Q: One aspartate in a loop of the target meets four side chains of the starting antibody. Which proteins are these?

A: The target is a bacterial Cupin 2 conserved barrel domain-containing protein, and the binder is an antibody Fv. Every structure and change in binding here comes from a computer prediction, with no laboratory measurement.

Target: MKIYRAKEAILQPREGYQLGILAEVQLSQDVSSVGFFRPQIPPRGKVGGHYHEEVVEFMFFPKKARIRCGSEIFDVAEGDIAVFHPGELHEVMAGDEGISPLVVKLPNNPKDKKAP

Starting Fv: VH: DVQLQESGPSLVKPSQTLSLTCSVTGDSISGSKWSWIRKFPGNRLEYMGYVRKNGNAVYNPSLKSRISITRDTSKNQYYLDLNSVTTEDTATYYCANRSLSYWGQGTLVTVSA VL: DIVLTQSPATLSVTPGNSVSLSCRASQSVYAALHWYQQKSHESPRLLIKFTFIKESGIPSRFSGSGSGTDFTLSINSVETEDFGMYFCQQTYNRIKTFGGGTKLEIK

Folding the sequences together gives this model.
Amino acid sequence: MKIYRAKEAILQPREGYQLGILAEVQLSQDVSSVGFFRPQIPPRGKVGGHYHEEVVEFMFFPKKARIRCGSEIFDVAEGDIAVFHPGELHEVMAGDEGISPLVVKLPNNPKDKKAP
Amino acid sequence: DVQLQESGPSLVKPSQTLSLTCSVTGDSISGSKWSWIRKFPGNRLEYMGYVRKNGNAVYNPSLKSRISITRDTSKNQYYLDLNSVTTEDTATYYCANRSLSYWGQGTLVTVSA
Amino acid sequence: DIVLTQSPATLSVTPGNSVSLSCRASQSVYAALHWYQQKSHESPRLLIKFTFIKESGIPSRFSGSGSGTDFTLSINSVETEDFGMYFCQQTYNRIKTFGGGTKLEIK
Repeated sequence: MKIYRAKEAILQPREGYQLGILAEVQLSQDVSSVGFFRPQIPPRGKVGGHYHEEVVEFMFFPKKARIRCGSEIFDVAEGDIAVFHPGELHEVMAGDEGISPLVVKLPNNPKDKKAP
Repeated sequence: DVQLQESGPSLVKPSQTLSLTCSVTGDSISGSKWSWIRKFPGNRLEYMGYVRKNGNAVYNPSLKSRISITRDTSKNQYYLDLNSVTTEDTATYYCANRSLSYWGQGTLVTVSA
Repeated sequence: DIVLTQSPATLSVTPGNSVSLSCRASQSVYAALHWYQQKSHESPRLLIKFTFIKESGIPSRFSGSGSGTDFTLSINSVETEDFGMYFCQQTYNRIKTFGGGTKLEIK
């Protein structure tokens, strides 16, 4: 699992705007589709642990939250991106305000959601 | 239950093409991805490549110029062709699914003059 | 190419004792590391997928651990049926690679 911190983005000036480069992620799997999801996690709610055998899952956090990967817990801040690779057991835990992260799955394969 | 069985010659002369067949039962090959693996006499395993659901193959770069993996969905079979073999291609050849959870029994192919 | 280095090459153990087999990857494969057993004259058998997830029918004495580049297969209370070759394998790349193997033999 990798966390790309919004505070660590490489800022590049452009004509009329500033570009923040958060990450470049190399994909080594067959990718024929992409899925975009917005889970609505209530205050102090969580999305239970699961893993994928093929899917790489990207998660953008619009607010602070906590994530678990395996046995470890990590804090994420506004604008952070987490990348979960195949085999990584992961959970998302909302704070007091709840959260709706943007989830991107590569490929989009609903059957590739496994319980431990 | 998915079952895989390799078939083909046990002896191939140098410079010839090694051709093997994998027969699959218990599932349709068109819905899955299928692999070829070989085990050399030193117990070294090499992943040779796989055929995708659309029939296109992905090959180990070390074999790219010599290898072809194809399939016939009407026979529920897929194939390995390895061109221009040398004695270094002597190995036990396995067919397997993409996740390598189902394996054939293996077939020893000896490359000898 | 992702190179997997297994150690030791040979491990001698008295049945009833526990052992650990090591696999090191030349770069991070995250959790995409798997373990296979191969006994004489048999096909490889998947034991552990994605570092620690046991395949169906695998005895509880087998377990996997690690992440990134360093991985371990543990066998608690080795039984006589456990002797044979053990291979690690990565699936981070489309072209999978195997480790060189560890031979588990009776002491």

Numbering runs sequentially along each chain. Binder residues carry VH or VL, and all others are the target's. The aspartate is Asp30, met by VH Lys33, VH Tyr50, VH Arg52 and VL Arg94.

Q: The first step pairs VH Tyr50→Lys with VL Phe50→Lys. The tyrosine hydrogen-bonds to Asp30, and the phenylalanine rests against Glu53, Pro86 and Gly87. What happens?

A: The variant is predicted to bind far worse than the start, with no reliable pose. Losing two aromatic rings may cost more than the charges offer, but neither replacement can be singled out.

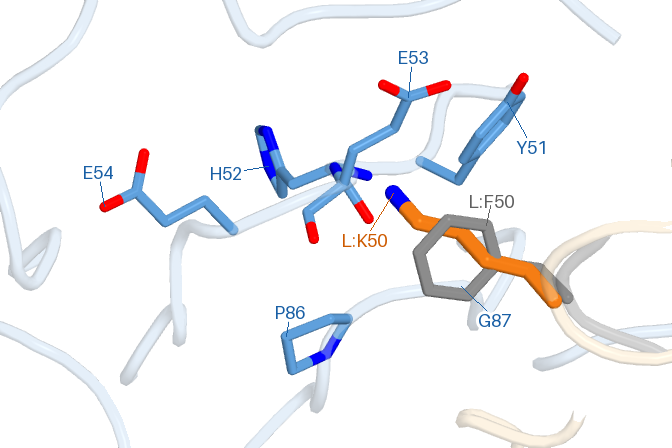
VL Phe50→Lys, overlaid on the earlier pose near Glu53, Pro86 and Gly87, with the old side chain gray, the new orange and target residues blue. Each close-up shows one of several predicted models, with close polar atoms joined by dashes; the discussion ignores those that don't recur across predictions.

Q: VL Tyr92 hydrogen-bonds through its backbone to Ser28 and Gln29. What about VL Tyr92→Arg?

A: Predicted binding is about the same, so the start stays. Arginine keeps the Ser28 bond, which needs no particular side chain, though the Gln29 bond goes.

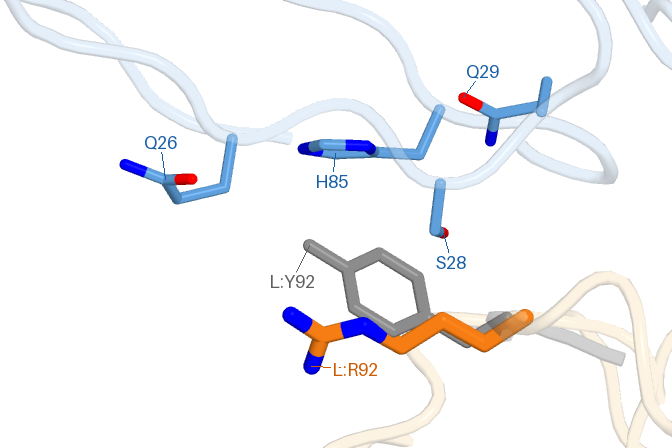
VL Tyr92→Arg beside Ser28, Gln29 and His85.

Q: And VL Ile53→Leu, where isoleucine lies against Tyr51?

A: It is predicted to bind much as before and is not kept. Leucine, similarly sized and hydrophobic, makes the same contact.

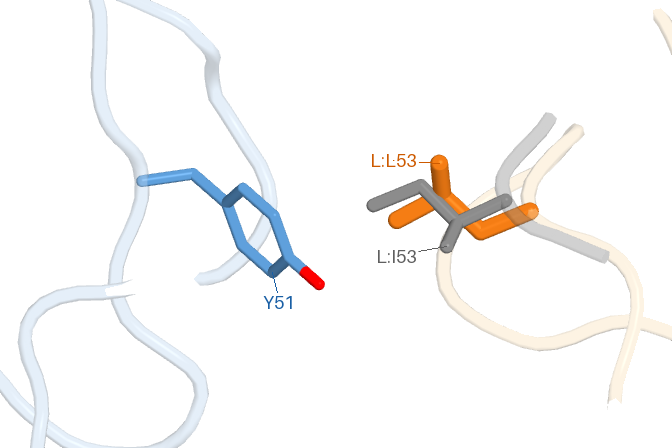
VL Ile53→Leu beside Tyr51.

Q: VL Tyr30 in CDR-L1 touches His85 and Glu88. How does VL Tyr30→His fare with VL Phe50→Tyr, at the Glu53, Pro86 and Gly87 patch?

A: That pair is predicted to bind far worse, and no trustworthy pose emerges. The smaller ring may cover too little, or the added hydroxyl may fit poorly.

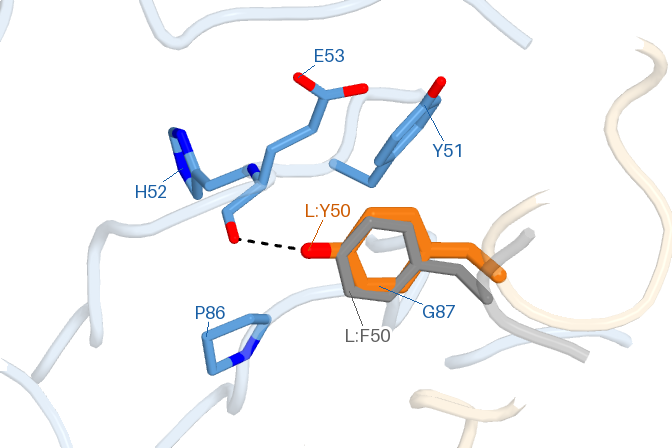
VL Phe50→Tyr near Glu53, Pro86 and Gly87.

Q: What does VL Tyr30→Leu do alone, at that contact with His85 and Glu88?

A: It is predicted to bind worse. Leucine reaches only His85, and VL Ala31 loses Gly87, although VH Lys33 gains packing on Asp30. Tyrosine's long, flat side chain probably spans this surface better.

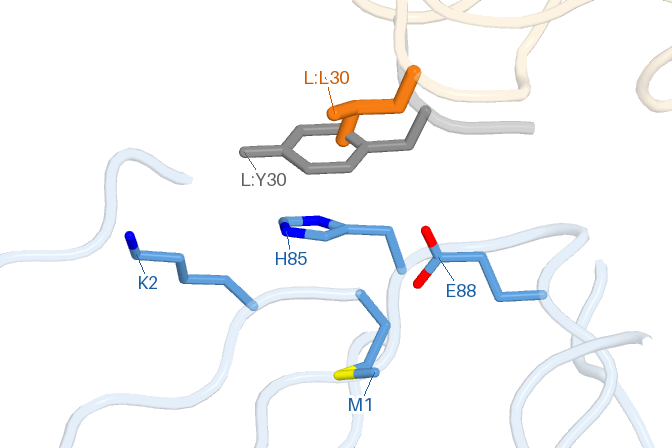
VL Tyr30→Leu near His85 and Glu88.

Q: What if VL Tyr92→Trp changes the residue bonded to Ser28 and Gln29?

A: This one is predicted to bind far worse, leaving the start in place. Tryptophan keeps the Ser28 bond and touches His85. It loses the Gln29 bond, but so does arginine, so its rigid bulk is a likelier cause.

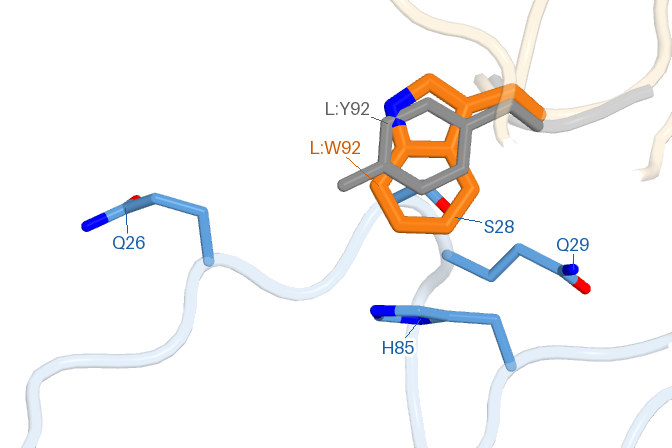
VL Tyr92→Trp beside Ser28, Gln29 and His85.

Q: The next step combines VH Ser99→Lys in CDR-H3 and VL Thr51→Val in CDR-L2. Neither old residue has a steady contact. Does it matter?

A: The pair is predicted to bind better and becomes the best design so far. VH Lys99 forms a salt bridge with Glu53, while VL Val51 makes no lasting contact. The charge pairing is a plausible reason, though the two are not tested separately.

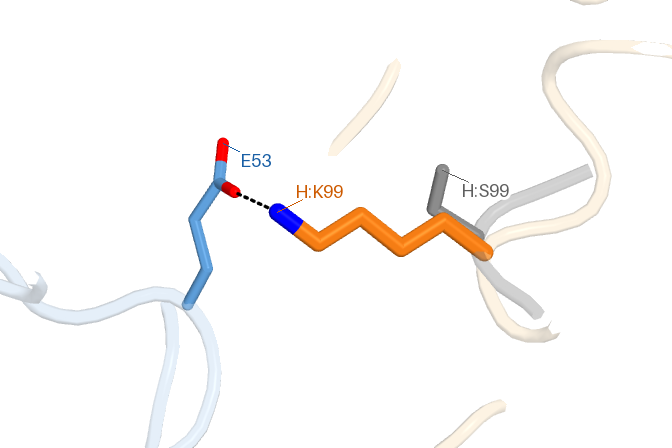
VH Ser99→Lys near Glu53.

Q: How does VL Ile53→Arg compare with that design, given isoleucine's contact with Tyr51?

A: It is predicted to bind better and is carried forward. Arginine still lies against Tyr51 and hydrogen-bonds to the backbone of Pro116, so its length and polar tip may both help. VH Lys99 now sits near Lys114, a like charge.

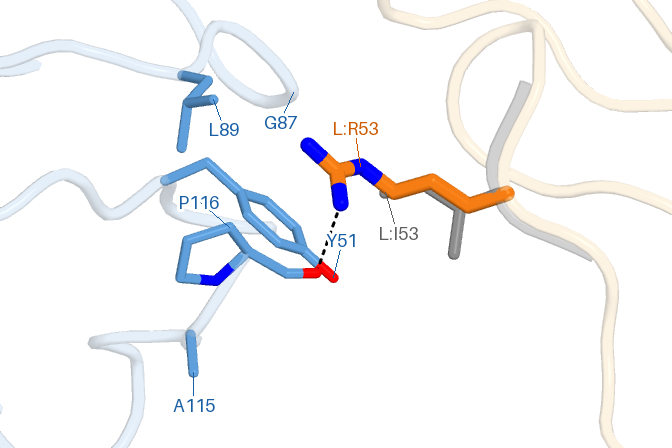
VL Ile53→Arg near Tyr51 and Pro116.

Q: VH Arg98 has no consistent contact with the target. What comes of VH Arg98→Tyr?

A: Again the variant is predicted to bind better, and it is kept. The tyrosine packs against Glu54, while VL Tyr30 gains contact with Glu88, VL Tyr92 with His85, and VL Asn93 with Ser28. The ring may help the whole Fv sit more snugly.

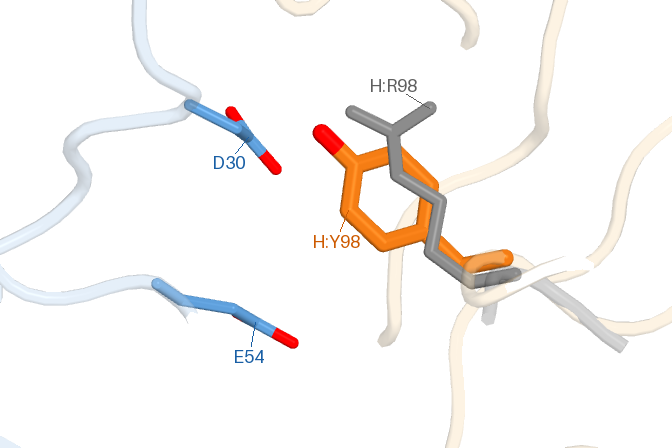
VH Arg98→Tyr near Asp30 and Glu54.

Q: Now take VH Val58→Ile with VL Thr91→Ser. The valine has no stable contact, and the threonine by now only grazes Gln29.

A: Together they are predicted to bind better, and both stay. VL Ser91 hydrogen-bonds through its backbone to Gln29, VH Arg52 gains a bond to the Val31 backbone, and VH Ile58 makes no steady contact. A smaller side chain may let CDR-L3 settle, but either replacement could be responsible.

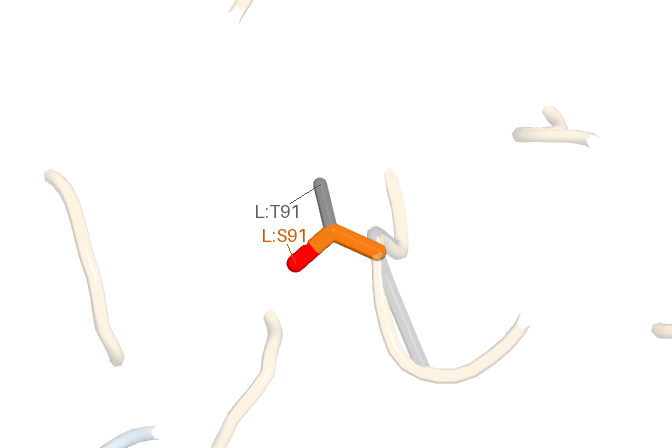
VL Thr91→Ser, with no target residue near enough to be drawn.

Q: VH Tyr50 bonds to and packs against Asp30. VL Arg94 touches Gln29 and Asp30 and shares a backbone bond with Ser28. What about VH Tyr50→Lys plus VL Arg94→His?

A: The combination is predicted to bind worse than the best design so far. VH Lys50 forms a salt bridge with Asp30, and the histidine keeps arginine's contacts and adds a bond to Ser28. However, VH Lys33 loses its Asp30 bridge, VH Arg52 its Val31 bond, and VH Tyr98 its Glu54 contact. The new lysine may compete with existing partners, though histidine could share the blame.

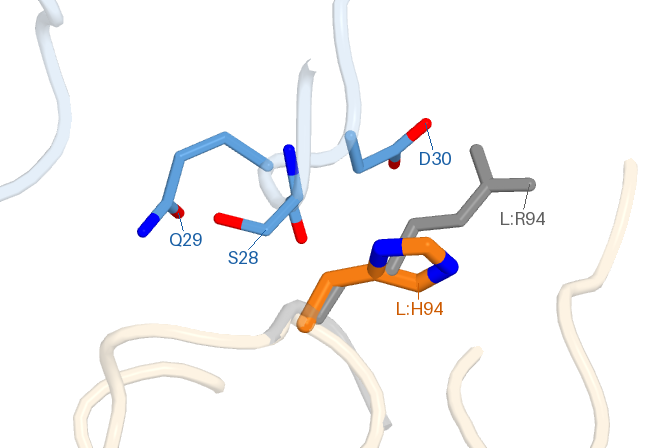
VL Arg94→His beside Ser28, Gln29 and Asp30.

Q: And VL Arg94→Lys alone, at those same three residues?

A: It is predicted to bind about equally well, so arginine stays. Lysine, also long and positive, preserves the backbone bond and packing, although VH Arg52 loses its Val31 bond.

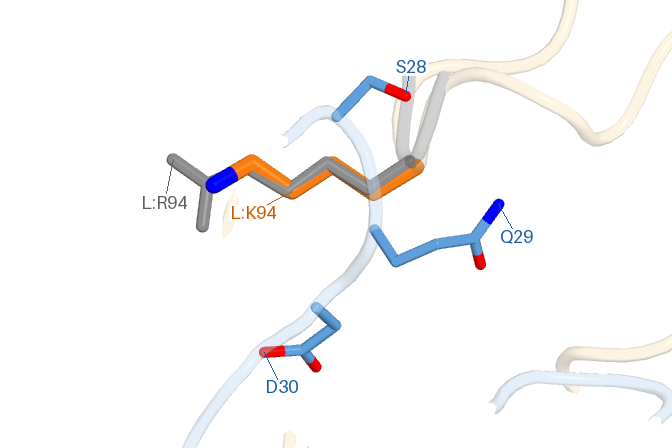
VL Arg94→Lys beside Ser28, Gln29 and Asp30.

Q: VL Tyr92 now packs against Ser28 and His85 besides making its two backbone bonds. What does VL Tyr92→Gln do?

A: Predicted binding hardly changes, and tyrosine remains. Glutamine keeps both backbone bonds and hydrogen-bonds to His85, perhaps offsetting the lost packing.

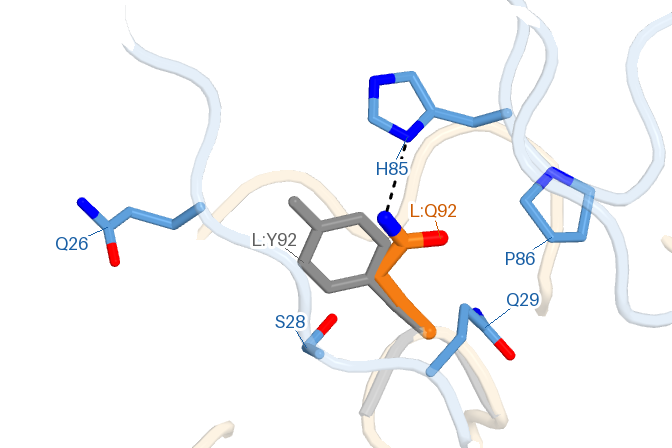
VL Tyr92→Gln near Ser28, Gln29 and His85.

Q: VL Arg53's steady contact at this stage is Tyr51. What happens with the reversal, VL Arg53→Ile?

A: It is predicted to bind worse, so arginine is retained. Isoleucine still touches Tyr51, but VH Lys99 loses a salt bridge with Glu54 and VL Asn93 leaves Ser28. Arginine may steady the overall pose in a way its local contact does not explain.

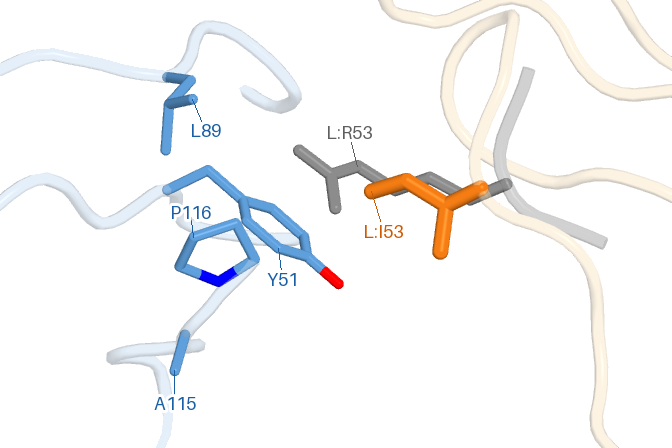
VL Arg53→Ile near Tyr51 and Pro116.

Q: What about VL Ser91→Glu with VL Tyr92→Ile? Both old residues bond to Gln29, and the tyrosine also meets Ser28 and His85.

A: This variant is predicted to bind far worse. The glutamate has no steady contact, and the isoleucine keeps only the Gln29 bond. VL Asn93 gains a bond to Ser28 and VL Arg94 a bridge to Asp30, but VH Arg52 loses Asp30 and Val31, and VH Tyr98 loses Glu54. Negative charge near an acidic site or a branched side chain could each distort the fit.

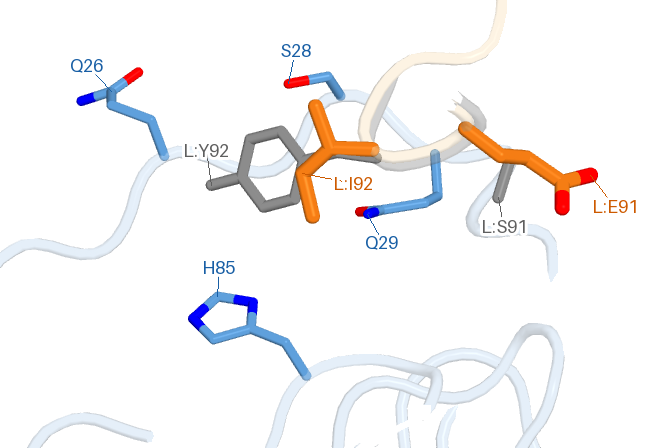
VL Ser91→Glu and VL Tyr92→Ile near Ser28, Gln29 and His85.

Q: Which design is best overall?

A: It carries VH Val58→Ile, VH Arg98→Tyr, VH Ser99→Lys, VL Thr51→Val, VL Ile53→Arg and VL Thr91→Ser. It is predicted to bind far better than the start, with a confidently modelled interface.

Final Fv: VH: DVQLQESGPSLVKPSQTLSLTCSVTGDSISGSKWSWIRKFPGNRLEYMGYVRKNGNAIYNPSLKSRISITRDTSKNQYYLDLNSVTTEDTATYYCANYKLSYWGQGTLVTVSA VL: DIVLTQSPATLSVTPGNSVSLSCRASQSVYAALHWYQQKSHESPRLLIKFVFRKESGIPSRFSGSGSGTDFTLSINSVETEDFGMYFCQQSYNRIKTFGGGTKLEIK

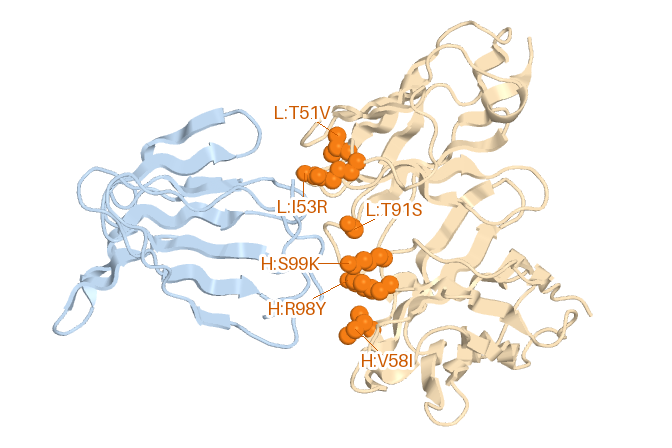
The whole final complex, with the target pale blue, the binder pale orange and side chains that differ from the start as orange spheres.

Q: What does this target want from a binder?

A: The predictions favor well-placed positive charges at its acidic loops: VH Lys33 and VH Arg52 at Asp30, and VH Lys33, VH Lys99 and VL Lys49 at Glu53 or Glu54. They also favor aromatic packing, with VH Tyr50 on Asp30, VH Tyr98 on Glu54, and VL Tyr30 and VL Phe50 along His85 to Glu88. Beside Tyr51, VL position 53 does best with arginine.

CDR-L3 holds Ser28 and Gln29 largely through its backbone. The best design has a small serine at VL position 91, while VL position 92 tolerates tyrosine, arginine or glutamine, and VL position 94 arginine or lysine.

The predictions argue against tryptophan at VL position 92 and leucine at VL position 30. Less certainly, since these come only in pairs, they discourage lysine at VH position 50, replacing VL Phe50, and glutamate with isoleucine at VL positions 91 and 92.